Biochemist: The target is the immunity protein Imm1 from Micromonosporaceae, or possibly one domain of it: MTEIVWGGGAGESAFVTAASVRSVLVELDRSAVAFPFIAEVVIENGDSLGIALGRVKSVLNFVSASKKPPYLASEGRSPAAGDGVVRFDYFGSATEFPSWQEIPMSDAMDAVCNFVATGVRPDSVAWTEV

The starting binder is a nanobody: DVQLVESGGGLVQPGGSLRLSCAASGFTLSDAPAGWFRQAPGKEREFIGSITRGSGTTFYAVSEKGRFTISRDNSKNTLYLQMNSLRPEDTAVYYCAAIVKRGDRRTGHWGQGTLVTVSS

Predicted complex (target, then binder):
């Protein structure tokens, strides 16, 4: 059983499956163009994968069910290479992310679909502790 | 004790309409994300659509867009699936499902299913 959660305050959530999660992500991404935000996908064991929506590129964050470090972020380029930022609403909080974390939206959505299908942090994404 | 009970299935002619109900007990339905699924004989369970907790925003599988509508009546703690323009390939057992949160745990629950047969 998998839930996708987004929005500020109490937020919204929807039931998703391996078969449905891509279509839900596409709709949320379209709705996020006016106000880019992070959605979190939470699987049955409590592991979560956050995906940034509403821009051409995305950022992924992985948090284990324990909610304790390490926290992992996608690595689109070397951390040493860039110093720009990108901003997304993270459950009501304007949050800046280093631009080196950005990956193509298609790669981010594929990773989320894999996570929902397998229950395992996707290895198609390079991860960095943050 | 969490329960989901579907009803309203039956035999319907092609082109007809049918409304399924899913009565929830043991939790408040508007506090849980819920959805409708179906399983045709010999096939895997297929997502139809979902409704968000609280706001009631709906998402549908691409193939079902425009024919099926999900709604919720909070006063009756009941989820609905309105099906229009039914076709023989819509013949399946229809299930509702919800995720119920207890503290930090999320548990998924399924109804028993209701059979819909579309045949002339």
């Amino acid at each position: 059983m998998t839930e996708i959660v987004w929005g500020g305050g109490a937020g919204e959530s929807a039931f998703v499956t391996a078969a449905s999660v891509r279509s839900v992500l596409v709709e949320l991404d379209r709705s996020a163009v006016a106000f880019p935000f992070i959605a979190e996908v939470v699987i049955e064991n409590g592991d979560s994968l956050g995906i940034a929506l509403g821009r051409v590129k995305s950022v992924l964050n992985f948090v284990s069910a324990s909610k304790k470090p390490p926290y992992l972020a996608s690595e689109g380029r070397s951390p040493a290479a860039g110093d720009g930022v990108v901003r997304f609403d993270y459950f009501g909080s304007a949050t800046e992310f280093p631009s080196w974390q950005e990956i193509p939206m298609s790669d981010a959505m594929d990773a989320v679909c894999n996570f929902v299908a397998t229950g395992v942090r996707p290895d198609s994404v390079a991860w960095t502790e943050v | 004790d969490v329960q989901l009970v579907e009803s309203g299935g039956g035999l319907v002619q092609p082109g007809g309409s049918l409304r399924l109900s899913c009565a929830a007990s043991g939790f408040t339905l508007s506090d849980a994300p819920a959805g409708w699924f179906r399983q045709a004989p010999g096939k895997e369970r297929e997502f139809i659509g979902s409704i968000t907790r609280g706001s009631g925003t709906t998402f549908y599988a691409v193939s079902e867009k425009g024919r099926f509508t999900i709604s919720r009546d909070n006063s009756k703690n009941t989820l609905y699936l309105q099906m229009n323009s039914l076709r023989p390939e819509d013949t399946a057992v229809y299930y509702c499902a919800a995720i119920v949160k207890r503290g930090d745990r999320r548990t998924g629950h399924w109804g028993q299913g209701t059979l819909v047969t579309v045949s002339s």

Where do they meet?

Structural biologist: The site centres on target strands carrying Glu3, Trp6 and the stretch from Glu12 to Phe15, along with Met1 and a helix bearing Val24 and Glu27. Numbering is sequential along each chain, with no antibody scheme. Structures and outcomes are computed, not measured: every binding label comes from scoring a predicted interface. Each variant is compared with its parent, the best design so far.

Biochemist: What does A34V do in CDR1?

Structural biologist: It is predicted to be harmless but no help, so the parent stays. Alanine and valine both only graze target Phe15, and the extra bulk finds nothing new to hold.

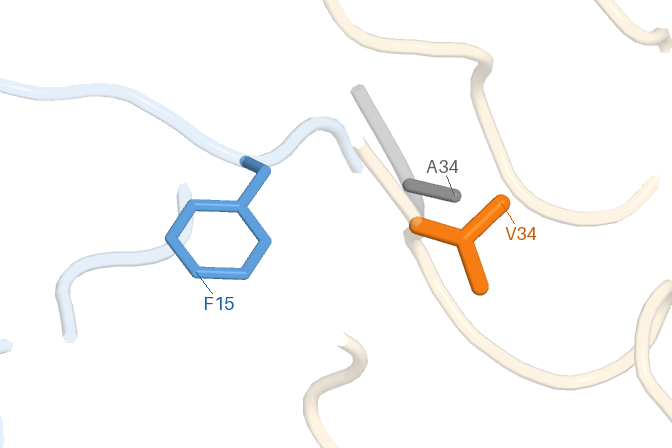
A34V near target Phe15, with the old side chain gray, the new one orange and the target's residues blue. Only one of the repeated predictions is pictured each time, with dashes for its possible hydrogen bonds; some don't hold up in repeat predictions, and the text doesn't count them.

Biochemist: And G108Y in CDR3?

Structural biologist: That ranks higher and becomes the parent. Glycine hardly reaches target Met1, whereas tyrosine lies against both Met1 and Glu44. The ring probably helps by covering surface that glycine leaves open. Meanwhile, target Phe15 gains contact with binder Phe47 and loses it with binder Pro33.

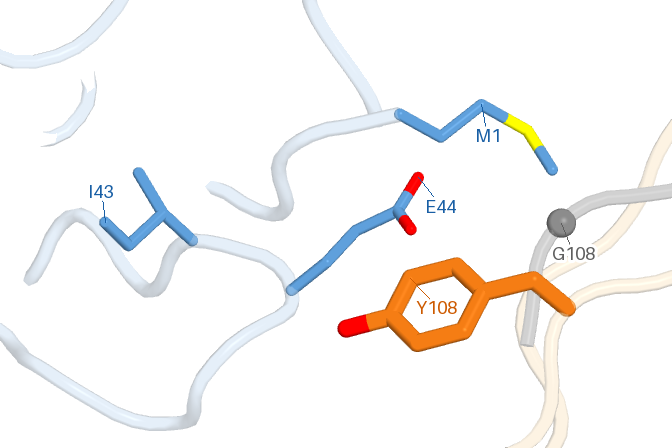
G108Y with target Met1, Ile43 and Glu44.

Biochemist: How about I51Q in CDR2?

Structural biologist: Predicted affinity is about the same, and Ile51 stays. Neither side chain keeps a consistent contact with the target, which may be why a polar replacement is tolerated.

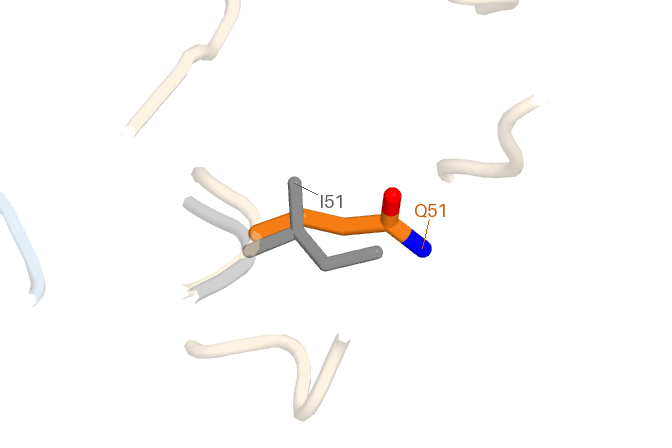
I51Q, with no target residue close enough to be drawn.

Biochemist: What happens with P33H in CDR1 and T52Q in CDR2 together?

Structural biologist: The variant ranks far lower and is dropped. In the parent, Pro33 rests against target Glu3 and Ala14, and Thr52 against target Trp6 and Ser13. The variant cannot be placed reliably, so its contacts are unknown. Larger side chains may crowd these strands, but I cannot assign the loss to either change.

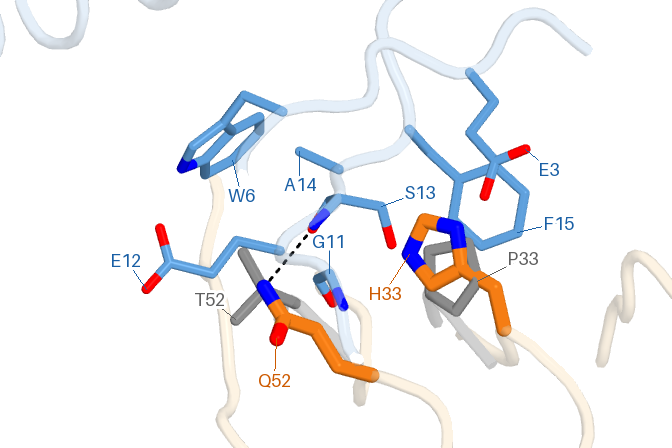
P33H and T52Q with target Glu3, Trp6 and Gly11 through Phe15.

Biochemist: What about I99A in CDR3?

Structural biologist: It is a poorer predicted binder, so Ile99 stays. Isoleucine spans target Met1, Glu3 and Phe15, while alanine reaches only Phe15. The binder's framework residues Phe37 and Phe47 also lose their hold on that ring. New hydrogen bonds from CDR2 apparently cannot repay the lost packing.

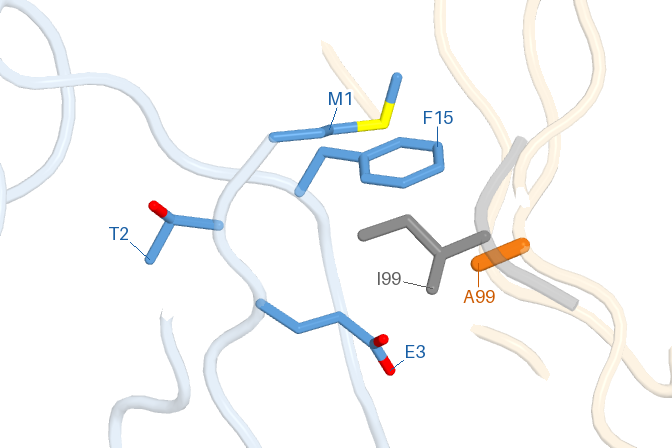
I99A with target Met1, Thr2, Glu3 and Phe15.

Biochemist: How does A34I fare?

Structural biologist: It ranks about level with the parent and is not kept. Isoleucine lacks even alanine's faint contact with target Phe15. Binder Phe47 also comes away from Phe15, and binder Thr52 from target Trp6, at no evident cost.

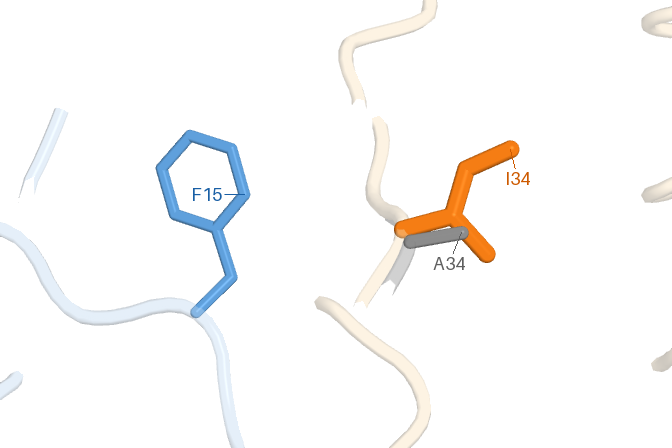
A34I with target Phe15.

Biochemist: And R106I in CDR3?

Structural biologist: That change is predicted to be harmful, so arginine remains. Arg106 forms a salt bridge with target Glu3 and leans on target Val42; isoleucine, shorter and uncharged, does neither. Binder Lys101 pairs with Glu3 instead, which may partly compensate, while binder Pro33 loses its contact with that glutamate.

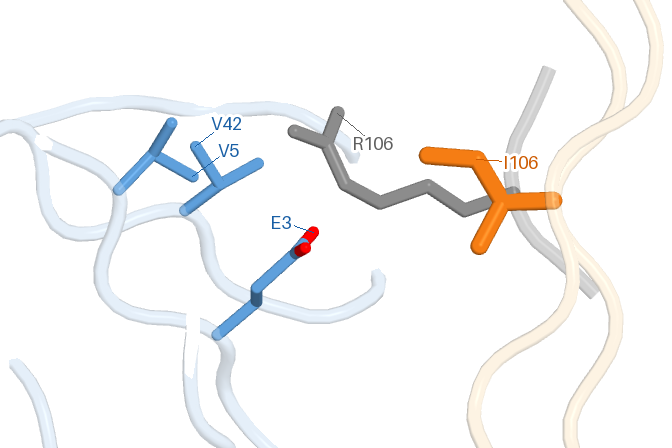
R106I with target Glu3, Val5 and Val42.

Biochemist: What does the charge reversal R53D do in CDR2?

Structural biologist: Predicted affinity hardly moves, and the parent stays. Aspartate loses arginine's hydrogen bond to the backbone of target Ala10 but still packs and hydrogen bonds with target Ser13, including a backbone pairing that needs no particular side chain. Binder Thr52 and Thr57 also gain hydrogen bonds to target Glu12. Positive charge seems dispensable here.

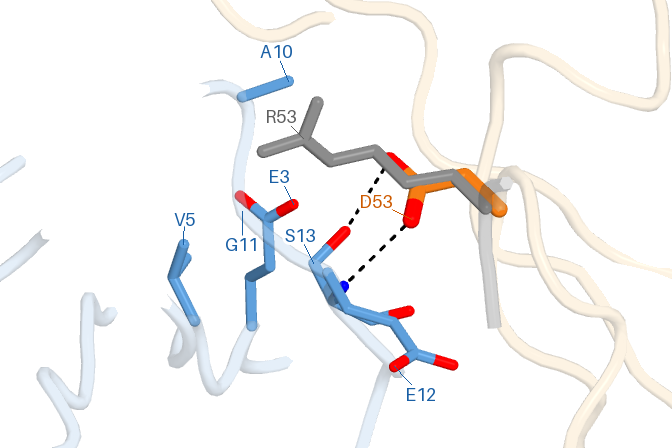
R53D with target Glu3, Val5 and Ala10 through Ser13.

Biochemist: How about R106Q?

Structural biologist: It is a far poorer predicted binder and is discarded. No dependable bound arrangement emerges. Glutamine can hydrogen bond but cannot replace the salt bridge to target Glu3, so both replacements suggest that the charge matters. The contacts do not establish why glutamine fares worse than isoleucine.

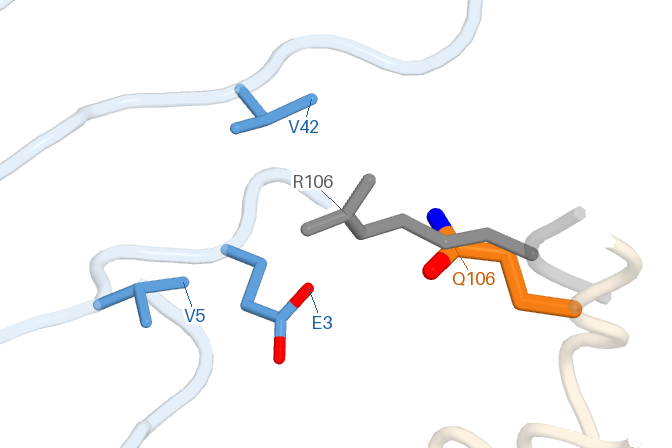
R106Q with target Glu3, Val5 and Val42.

Biochemist: What comes of S50F in CDR2?

Structural biologist: Predicted affinity is much lower, so Ser50 stays. Serine sits against target Phe15, and phenylalanine extends to target Ala14 and Val24 as well. But binder Pro33, Phe59 and Ala97 lose contact with target Glu3, Ala14 and Phe15, respectively. The ring may act as a wedge, making its own contacts at the expense of the surrounding fit.

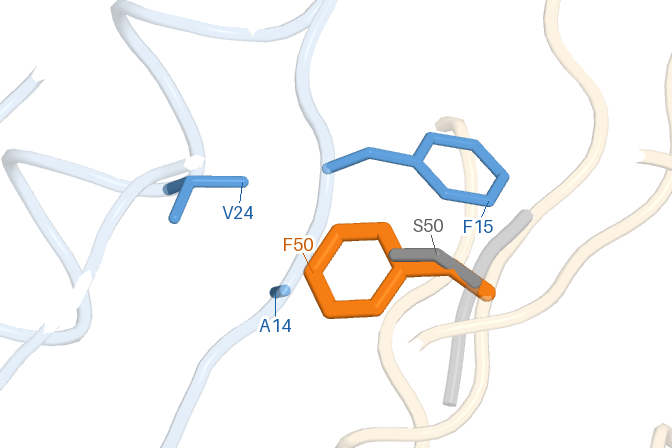
S50F with target Ala14, Phe15 and Val24.

Biochemist: And A34W combined with T57H in CDR2?

Structural biologist: The pair is predicted to be harmless, with no gain, and neither is kept. Even tryptophan at binder position 34 only brushes target Phe15. His57 trades threonine's glancing contact with target Glu12 for a hydrogen bond to target Glu27. Such a bond may earn little because both partners could otherwise bond to water, though the changes could also offset each other.

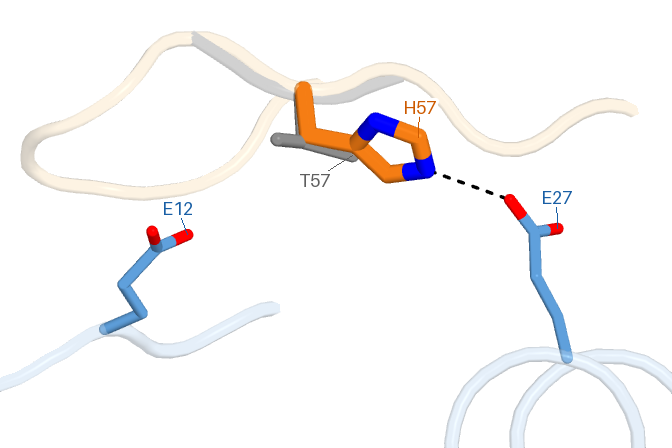
T57H with target Glu12 and Glu27.

Biochemist: What does P33S do?

Structural biologist: It gives a better predicted binder, which becomes the parent. Proline simply rests against target Glu3 and Ala14. Serine hydrogen bonds to target Glu3 and Ser13 and to the backbone of Ser13 and Ala14, while fitting against Ala14 and Phe15. A small hydroxyl side chain seems well suited to these polar groups, to which proline cannot donate a hydrogen bond.

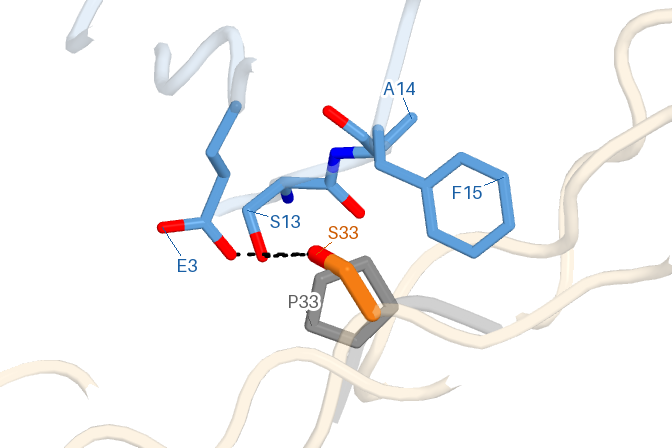
P33S with target Glu3, Ser13, Ala14 and Phe15.

Biochemist: How about F59W in CDR2 together with R106G?

Structural biologist: That ranks far lower, and the parent stands. Binder Phe59 normally nestles among target Trp6, Ala14, Val24 and Glu27, between strands and helix, but this variant has no trustworthy placement. Glycine removes the side chain that pairs with target Glu3. Given the other Arg106 variants, that could be enough, so the effect of tryptophan alone is unknown.

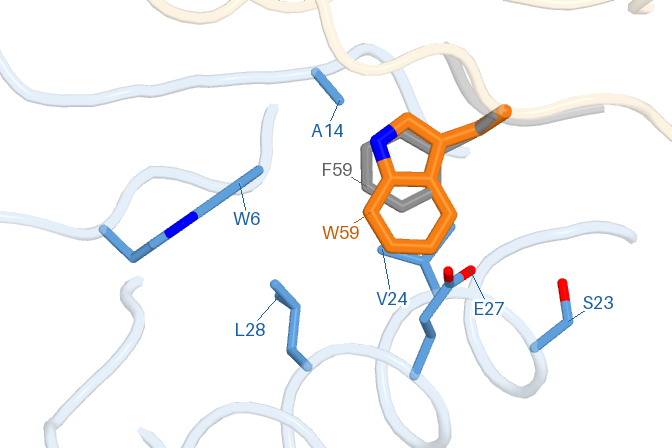
F59W with target Trp6, Ala14, Ser23, Val24, Glu27 and Leu28.

Biochemist: And I99N?

Structural biologist: It is predicted to be very harmful and is not kept. Asparagine still touches target Glu3 and Phe15, and even hydrogen bonds to Glu3, but loses Met1. Binder Ser33 also loses its hydrogen bonds to target Ser13 and Ala14. Taken with I99A, this suggests that the position needs both bulk and nonpolar character.

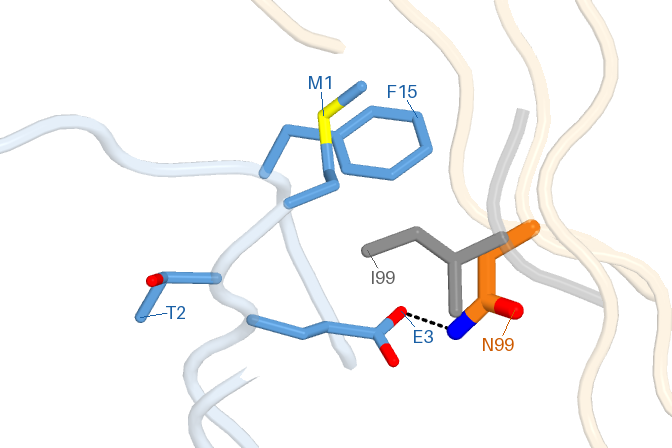
I99N with target Met1, Thr2, Glu3 and Phe15.

Biochemist: What about A34S?

Structural biologist: The ranking is essentially unchanged, so Ala34 stays. Serine, like alanine, only skims target Phe15. Small, branched and aromatic residues have all been tolerated here, presumably because this side chain contributes little to the interface.

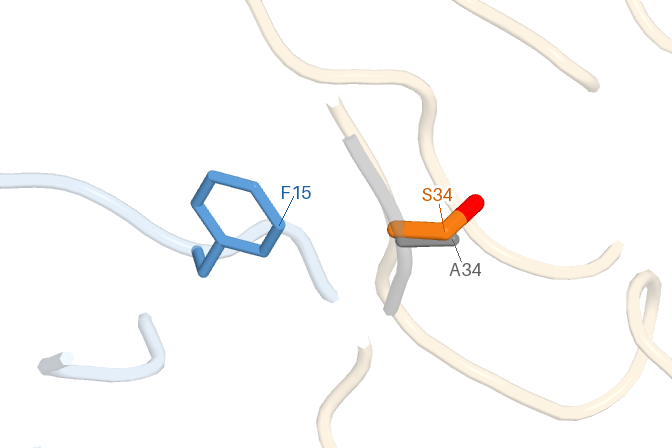
A34S with target Phe15.

Biochemist: What happens with S33T plus S55Y in CDR2?

Structural biologist: Predicted affinity is higher, and both changes carry forward. Thr33 keeps the hydrogen bonds to the side chains of target Glu3 and Ser13, loses those to the backbone, and lies along Ser13, Ala14 and Phe15. Tyr55 rests against target Glu12, where serine made a hydrogen bond, and binder Thr52 and Thr57 also gain contacts with Glu12. Closer packing may outweigh the losses, which include binder Arg53's backbone pairing with target Ser13, but neither change can be credited alone.

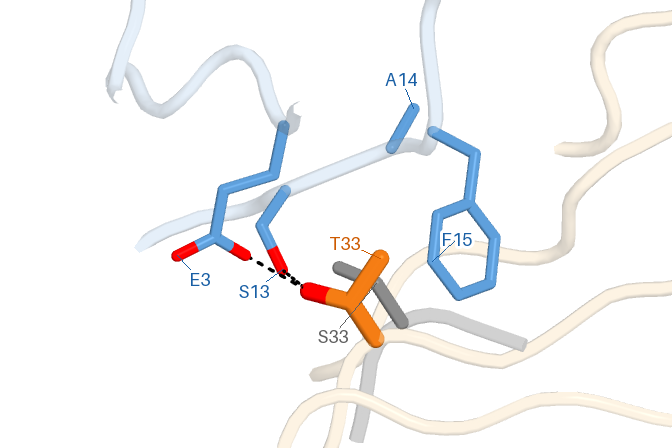
S33T with target Glu3, Ser13, Ala14 and Phe15.

Biochemist: And G54R in CDR2?

Structural biologist: The change is predicted to be helpful and is kept. Glycine has no lasting target contact, whereas arginine lies against target Glu12 and hydrogen bonds to it through its own backbone. Neighbouring binder Arg53 gains hydrogen bonds to target Glu12 and Ser13, although binder Thr57 loses its bond to Glu12. Positive charge may suit this acidic spot, but no salt bridge appears, so a better seated loop is also a plausible explanation.

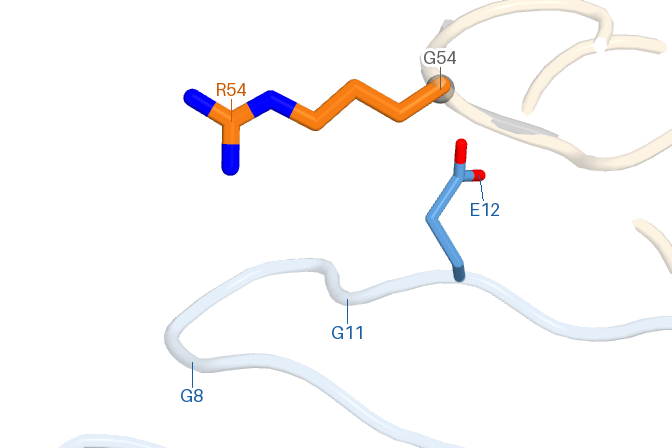
G54R with target Gly8, Gly11 and Glu12.

Biochemist: Which design ranks highest overall?

Structural biologist: The one carrying P33T, G54R, S55Y and G108Y relative to the start. It ranks far higher than the starting nanobody, and its interface is predicted with confidence.

Its sequence is: DVQLVESGGGLVQPGGSLRLSCAASGFTLSDATAGWFRQAPGKEREFIGSITRRYGTTFYAVSEKGRFTISRDNSKNTLYLQMNSLRPEDTAVYYCAAIVKRGDRRTYHWGQGTLVTVSS

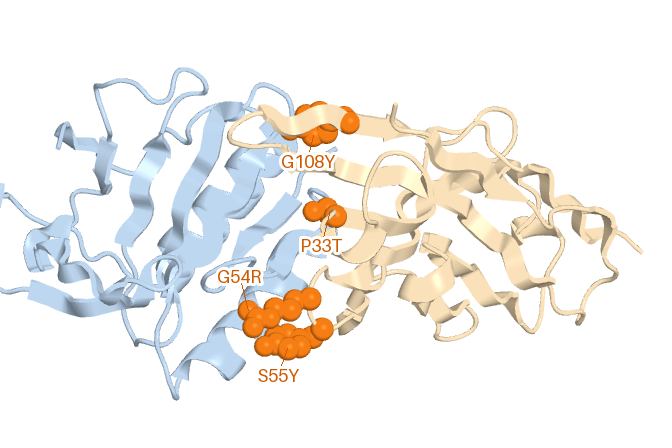
The whole final complex, with the target pale blue, the binder pale orange and the side chains that differ from the start as orange spheres.

Biochemist: So what does this target want from a binder?

Structural biologist: The predictions favor nonpolar cover for target Met1 and Phe15, with a bulky aliphatic residue like the binder's Ile99 across both and its Tyr108 against Met1. They also favor binder Arg106 as the charged partner of target Glu3, and a small hydroxyl residue at binder position 33 to link target Glu3 and Ser13.

In CDR2, they favor close packing and hydrogen bonds along target Glu12 and Ser13, with binder Arg54 and, as part of the pair with Thr33, Tyr55. Binder Phe37, Phe47, Phe59 and Trp110 supply further aromatic contacts, though no variant isolates their contributions. Binder positions 34, 51, 53 and 57 tolerate the replacements tried.

The changes to avoid are removing Arg106, making position 99 small or polar, putting a large ring at 50, and enlarging 33 and 52 together as histidine and glutamine. Added bulk appears to pay where it reaches uncovered target surface without unseating the contacts around it.